The starting design is a nanobody that lays its CDR3 along an exposed strand of the PDZ domain of the probable serine protease Do-like from Buchnera aphidicola subsp. Acyrthosiphon pisum. Every structure and effect described here is predicted, and none rests on a binding measurement.

Target sequence: KHNLNSENDYIGIEGVDLSDYIFNEQKVIKVDNVKPHTPASKIGFKKDDIILNVNQKLISNVDELKKFLHSKPKILVFNIKRG

Starting nanobody: QVQLQESGGGLVQPGGSLRLSCAASGFTFDNAYMSWVRQAPGEGREWVSVISPDGREPYYVDSVKGRFTIARDNVKNTLYLLMDSLKSDDTAVYYCAKSSHDVILLTDVYWGQGTQVTVSS

This is the structural model for those sequences.
């Protein structure tokens, strides 16, 4: 598992740097960076995107997002504020 | 150019049924994940349902499971939402949306013009 299989390598978010963030007085997640030629860039994430919820669930910080993604839901719908 | 045209909305009493359609053109329909998204007055957009390109894997938000059915006709390039047991909370403009991936960014999808569904006694 050393090589590729960390819990942070879930397909769909590989290639993003995320941080805990406050937007309009709510705890949310900010996309700090998107590495080119990765699943994240191919999906369409952009630097400074704000993740408001995932699958209609409010996700308040990166650790919560990781736990949710660890359950390996069959589909992911990100509600994004951009710009 | 991607074009999505929703239809089939209307005014219906609680417990009623509606069938929404979305005519699609300008892309390879059977390669796309297709979604229904709705927006109630004063609210943000909420995804309702999504279906895989081959039509075999539908997914629903919990509030509509058992009441709504998403389907697609890849010959007619048409997406459907069959809505049963409608509630006042289902009142919204319903949008058809297209995505190239099974990870869907709501800001990065193509949208139609919407069709109004109003559930009122």
């Amino acid at each position: 598992k050393h090589n590729l299989n960390s819990e942070n390598d879930y397909i769909g978010i590989e290639g993003v740097d995320l941080s805990d963030y406050i937007f309009n007085e709510q705890k949310v997640i900010k996309v700090d960076n998107v590495k080119p030629h990765t699943p994240a860039s191919k999906i369409g994430f952009k630097k400074d995107d704000i993740i408001l919820n995932v699958n209609q669930k409010l996700i308040s910080n990166v650790d919560e997002l990781k736990k949710f993604l660890h359950s390996k839901p069959k589909i992911l719908v990100f509600n994004i504020k951009r710009g | 150019q991607v074009q999505l045209q929703e239809s089939g909305g209307g005014l219906v009493q609680p417990g009623g049924s509606l069938r929404l359609s979305c005519a699609a053109s300008g892309f390879t329909f059977d390669n796309a994940y297709m979604s229904w998204v709705r927006q109630a007055p004063g609210e943000g957009r909420e995804w309702v349902s999504v279906i895989s390109p081959d039509g075999r894997e539908p997914y629903y938000v919990d509030s509509v499971k058992g009441r709504f059915t998403i389907a697609r006709d890849n010959v007619k390039n048409t997406l459907y939402l069959l809505m049963d047991s409608l509630k006042s909370d289902d009142t919204a403009v319903y949008y058809c949306a297209k995505s190239s991936h099974d990870v869907i960014l709501l800001t990065d999808v193509y949208w139609g013009q919407g069709t109004q569904v109003t559930v009122s006694s």

Numbering runs sequentially along each chain and follows no antibody scheme. Binder I104 and L106 pair backbone to backbone with the target strand at L76 and F78, while binder V103 and L105 cover a hydrophobic surface between that strand and the helix carrying target I43. Binder Y33, V50 and Y59 gather around target I75, and the framework rests against target Q56. Each variant is built on the best design so far, the template, and compared with it.

We begin with H101V in CDR3, where the histidine hydrogen-bonds to the backbone of target K42 and leans on I43. Computed binding goes down, and the complex cannot be modelled reliably. Valine has no side-chain hydrogen bond to offer, which may loosen the hold on the helix.

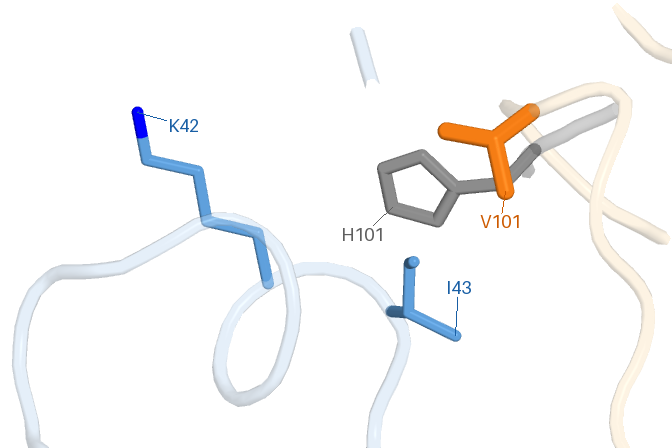
H101V beside target K42 and I43, with the old side chain in gray, the new one in orange and target residues in blue. These views use one predicted model apiece and draw its polar contacts as dashes; the text counts only contacts that most of the models share.

H101A+L105N changes the same histidine along with the leucine that contacts target I43, G44, F45, F78 and I80. The pair is inferior by the score and yields no trustworthy placement. A polar amide probably suits that greasy patch poorly, though either mutation could be responsible.

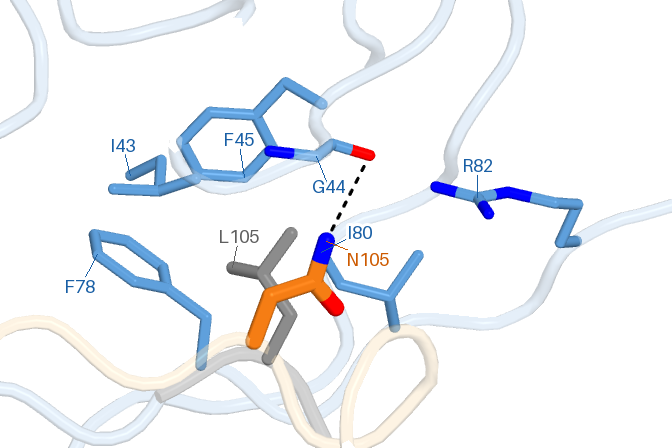
L105N among target I43, G44, F45, F78, I80 and R82.

In CDR1, Y33D replaces a ring that lies against target I75. This lowers computed binding. The binding geometry is uncertain, but a short, charged side chain would be a poor partner for isoleucine.

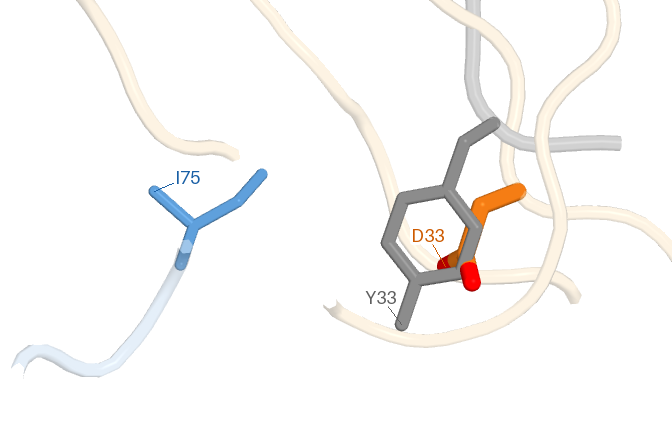
Y33D next to target I75.

V103K puts lysine where valine touches target I43, L76 and F78. By the score, the variant is inferior. No dependable pose emerges, and I suspect the cost of burying a charge among hydrophobic side chains.

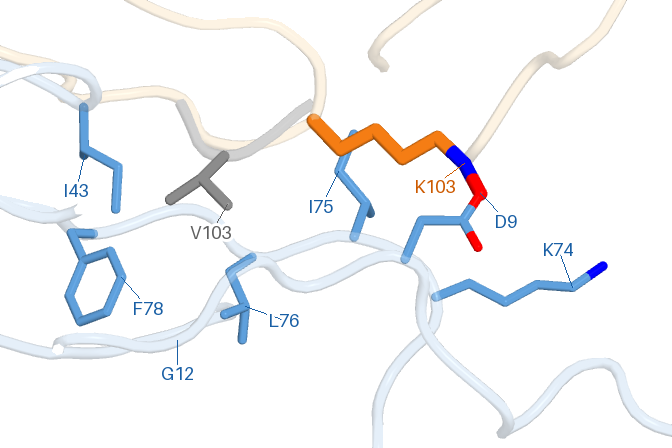
V103K with target I43, L76, F78 and their neighbours.

S100D alters a CDR3 serine that has no consistent contact with the target. Computed binding goes up sharply, and this variant becomes the template. The aspartate has no consistent target partner either, so direct contacts do not explain the gain. It might favor a loop conformation suited to strand pairing.

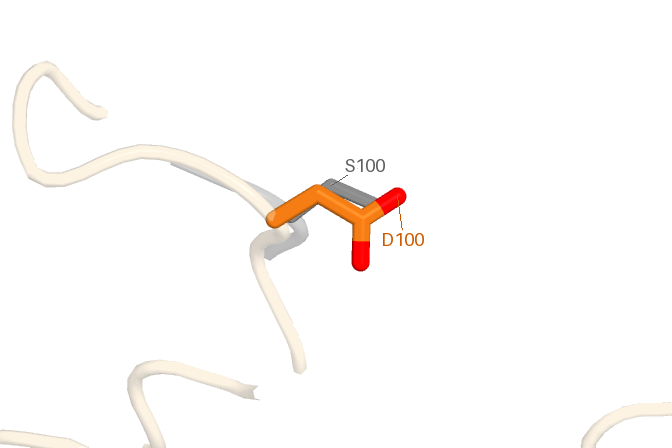
S100D, with no target residue near enough to draw.

On that template, D102I changes a residue whose backbone hydrogen-bonds to that of target L76. The result is far inferior by the score. Isoleucine touches target I75 but lacks the backbone bond, and I75 trades its contact with binder Y33 for one with W47. The new packing may come at the expense of strand alignment.

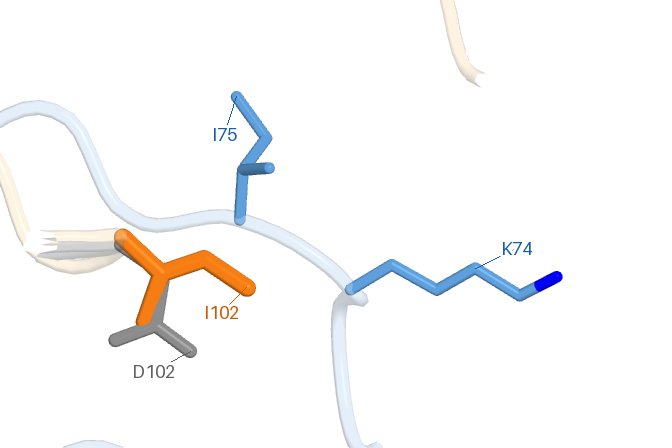
D102I near target K74 and I75.

Y33I exchanges the tyrosine on target I75 for a branched aliphatic residue. Computed binding falls steeply. Isoleucine still reaches I75, and binder E57 gains a salt bridge to target K74, while binder E46 leaves target Q56. Simply touching I75 seems insufficient, and the broad ring may help set the docking angle.

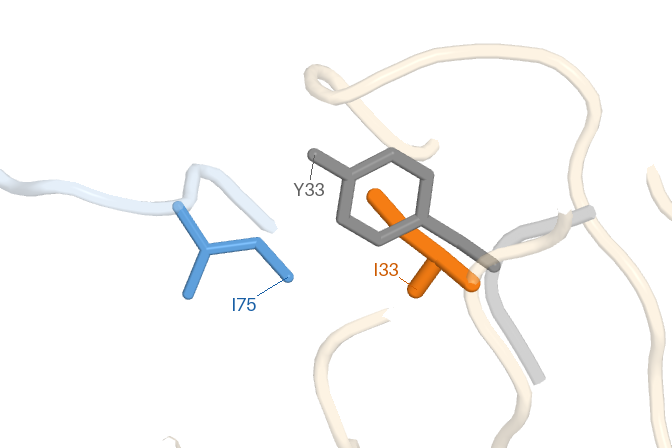
Y33I and target I75.

I104T+L105F alters both the strand-pairing isoleucine, which rests on target V77, and the leucine in the hydrophobic patch. Together they are markedly inferior by the score. Threonine keeps the backbone bonds and V77, and phenylalanine keeps the leucine's partners and adds target I80, so the contacts show no obvious fault. Greater polarity at 104 or crowding at 105 could each contribute.

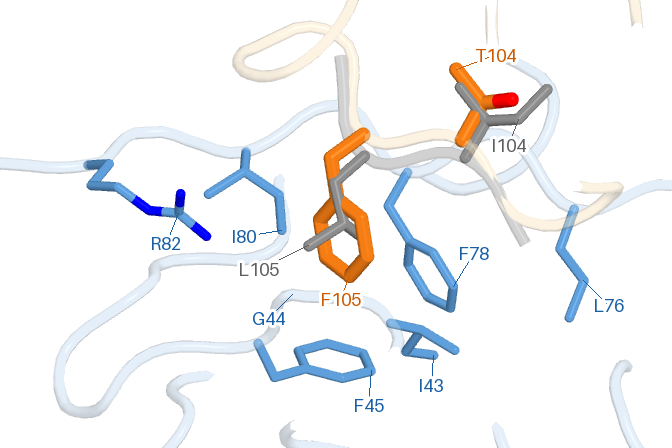
I104T+L105F with target I43, F45, L76, F78 and I80 among the surrounding residues.

I104L merely moves a branch point in the side chain over target V77. Computed binding drops a long way. The local contacts survive, although binder D62 loses a salt bridge to target K57. Leucine favors an extended backbone less than isoleucine does, and its different shape may shift the framework.

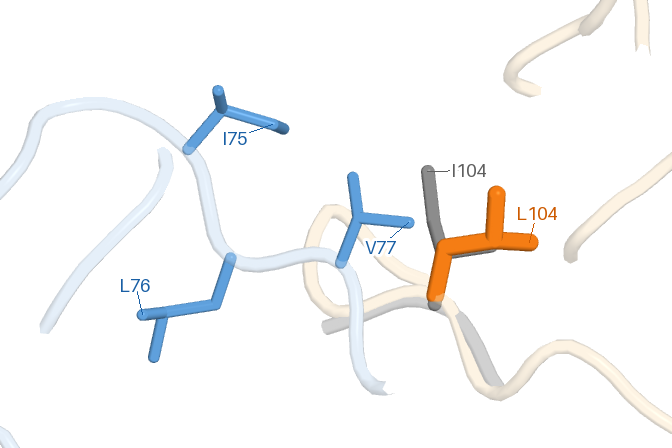
I104L alongside target I75, L76 and V77.

Further along CDR3, D108Y replaces an aspartate that forms a salt bridge with target R82. The score places it far below the template. Tyrosine finds no lasting contact, so a useful charge pair appears to have been given up for nothing.

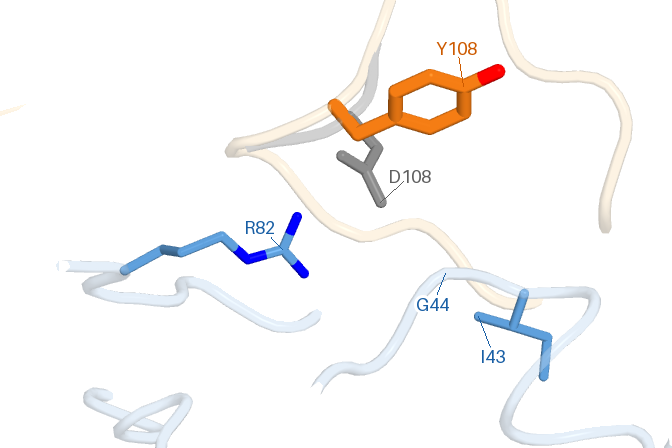
D108Y near target I43, G44 and R82.

D102E adds a methylene to the residue whose backbone pairs with target L76. Computed binding goes down. Both the charge and the backbone bond remain, leaving the loss unexplained by the contacts.

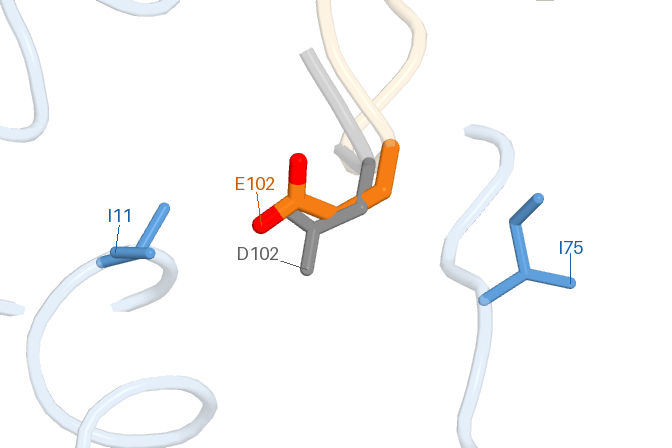
D102E with target I11 and I75.

With L105K, lysine takes the leucine's place against target I43, G44, F45 and F78. This variant is greatly inferior by the score. Lysine hydrogen-bonds to the I43 backbone and touches G44, F45 and I80, but no longer F78. That bond probably cannot repay the lost packing and the cost of stripping water from a charge.

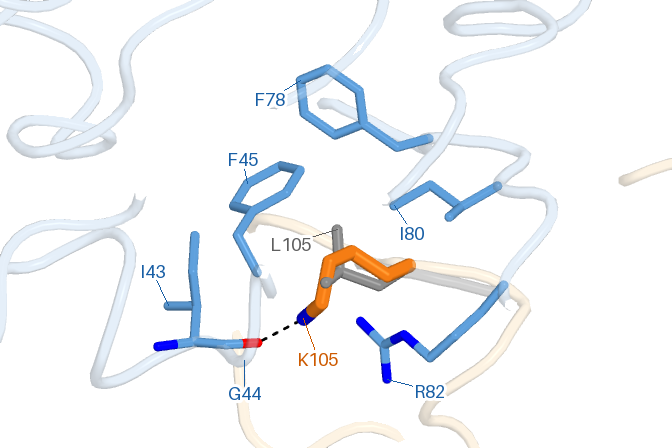
L105K amid target I43, G44, F45, F78, I80 and R82.

L106N substitutes an amide for a leucine that lies over target V77 and N79 and pairs with the F78 backbone. Computed binding goes up, and the mutation joins S100D in the template. Asparagine keeps the pairing, touches N79 and I80, and adds a hydrogen bond to the I80 backbone, plausibly securing this end of the strand. Target R82 now hydrogen-bonds to binder T107 and gives up its salt bridge to D108. Binder Y59 also leaves target K74 and takes over from W47 on target N55.

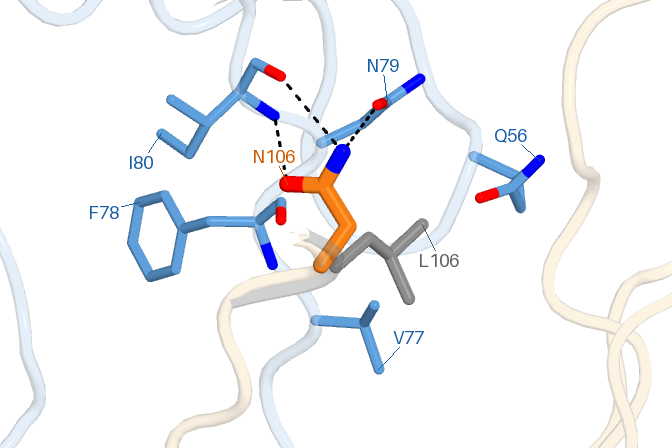
L106N beside target V77, F78, N79 and I80.

E57D+D102R combines a change in CDR2, where glutamate only grazes target K74 and I75, with a charge reversal at the residue paired to target L76. The combination is superior by the score, and both mutations enter the template. Binder D57 settles against K74 in a salt bridge, while R102 keeps the L76 bond and adds one to the backbone of target P73. Either interaction could account for the gain, since neither mutation is tested alone.

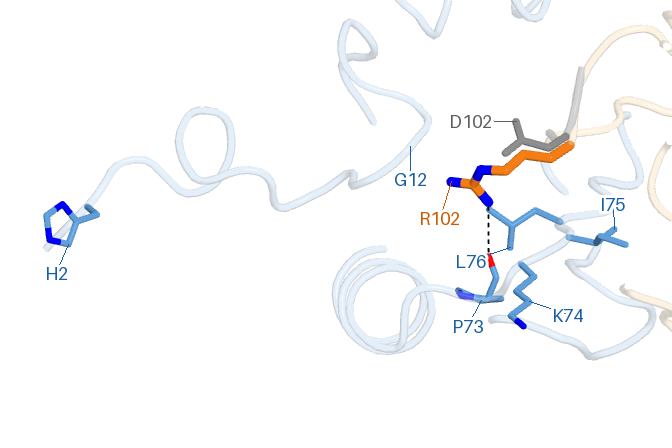
D102R with target P73, K74, I75, L76 and nearby residues.

L105V shortens the leucine that now spans target I43, G44, F45, F78 and I80. There is a large fall in computed binding. Valine misses G44 and F78, and binder H101 and N106 lose their hydrogen bonds to target K42 and N79. New contacts from binder R102 to target I11 and from binder D108 to target G44 do not compensate. Valine seems too short to fill the site.

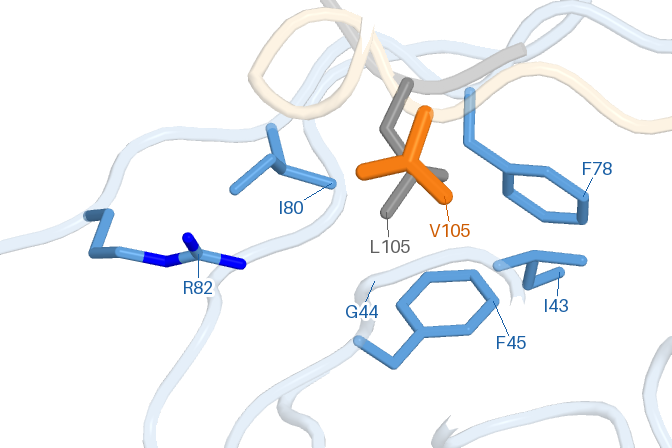
L105V facing target I43, G44, F45, F78 and I80.

N106E puts a longer, acidic side chain where asparagine now hydrogen-bonds to target N79 and the I80 backbone. It proves much inferior by the score. Glutamate retains the F78 pairing and touches N79, but both of those hydrogen bonds disappear, perhaps because a carboxylate cannot donate as an amide can.

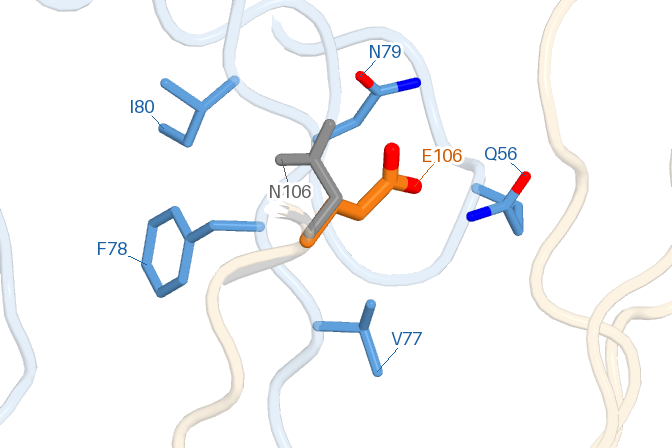
N106E near target Q56, V77, F78, N79 and I80.

Y33L places leucine at the CDR1 contact with target I75, and computed binding declines. Leucine hardly reaches I75, binder R102 loses its bonds to target P73 and L76, and binder L105 slips off target I80. The tyrosine may therefore brace CDR3 as well as cover I75.

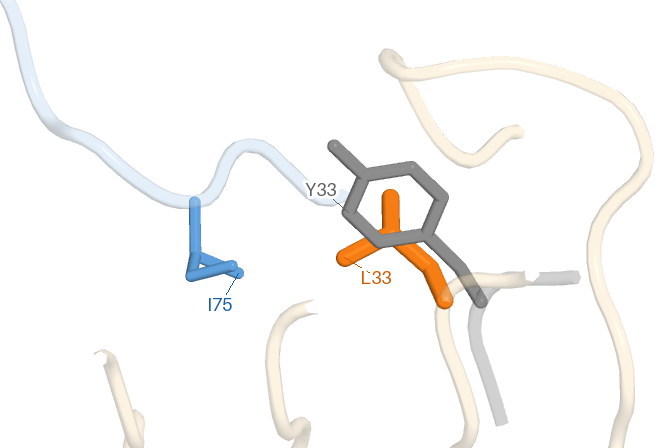
Y33L opposite target I75.

N106L restores the original leucine in place of the asparagine bonded to target N79 and I80. By the score it is far inferior. The earlier arrangement returns, with leucine on V77, binder W47 on target N55 and binder D108 paired with target R82. The asparagine's extra hydrogen bonds vanish, as do those from binder Y59 and H101 to the target backbone, suggesting that this position influences how the whole nanobody sits.

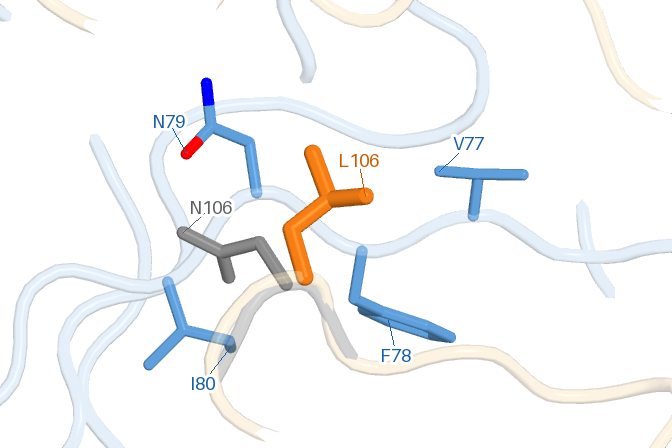
N106L along target V77, F78, N79 and I80.

V50W+I104W introduces tryptophans where valine touches target I75 and isoleucine touches target V77. Computed binding goes down heavily. Both rings contact I75 and V77, W50 also reaches target N55 and Q56, and the strand pairing holds. However, binder Y59 loses N55, and binder H101 loses its bond to target K42. The added bulk may displace these neighbours, though the two mutations' shares cannot be separated.

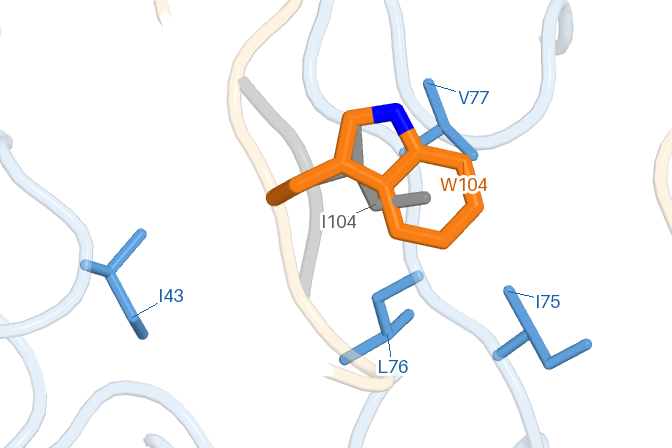
I104W with target I43, I75, L76 and V77.

The best design overall carries E57D+S100D+D102R+L106N. It is far superior to the start by the score, and its interface is predicted with confidence.

Final nanobody: QVQLQESGGGLVQPGGSLRLSCAASGFTFDNAYMSWVRQAPGEGREWVSVISPDGRDPYYVDSVKGRFTIARDNVKNTLYLLMDSLKSDDTAVYYCAKSDHRVILNTDVYWGQGTQVTVSS

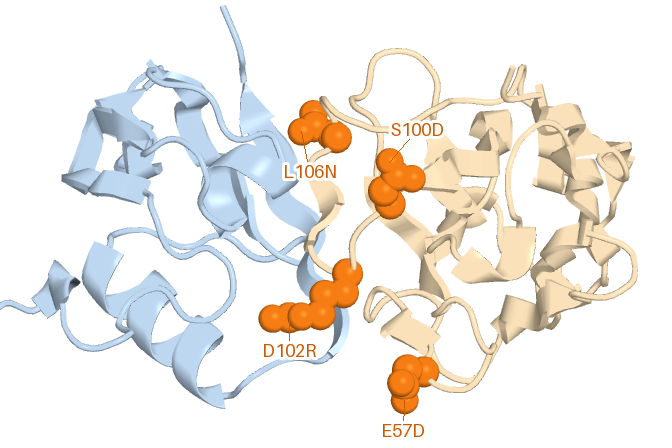
The whole final complex, with the target in pale blue, the binder in pale orange and the side chains of E57D+S100D+D102R+L106N as orange spheres.

For this target, the predictions favor a CDR3 that pairs with the backbone of target L76 and F78 through binder positions 102, 104 and 106. Its centre should be hydrophobic and closely fitted, with valine at 103, isoleucine at 104 over target V77, and leucine at 105 reaching from target I43 to F78. Tyrosine at binder position 33, against target I75, is preferred to each replacement tried.

Around that core, the models favor polar side chains with specific partners: histidine at 101 for the backbone of target K42, and asparagine at 106 for target N79 and I80. Binder D57 and R102, reaching target K74 and P73, are supported only as a pair, and aspartate at 100 is strongly favored without a steady target contact. Predicted binding suffers with lysine at 103 or 105, a shorter residue at 105, leucine at 104, isoleucine or glutamate at 102, tyrosine in place of D108, or tryptophans together at 50 and 104. Even conservative swaps in the hydrophobic core are best avoided, because shape appears to matter there as much as hydrophobicity.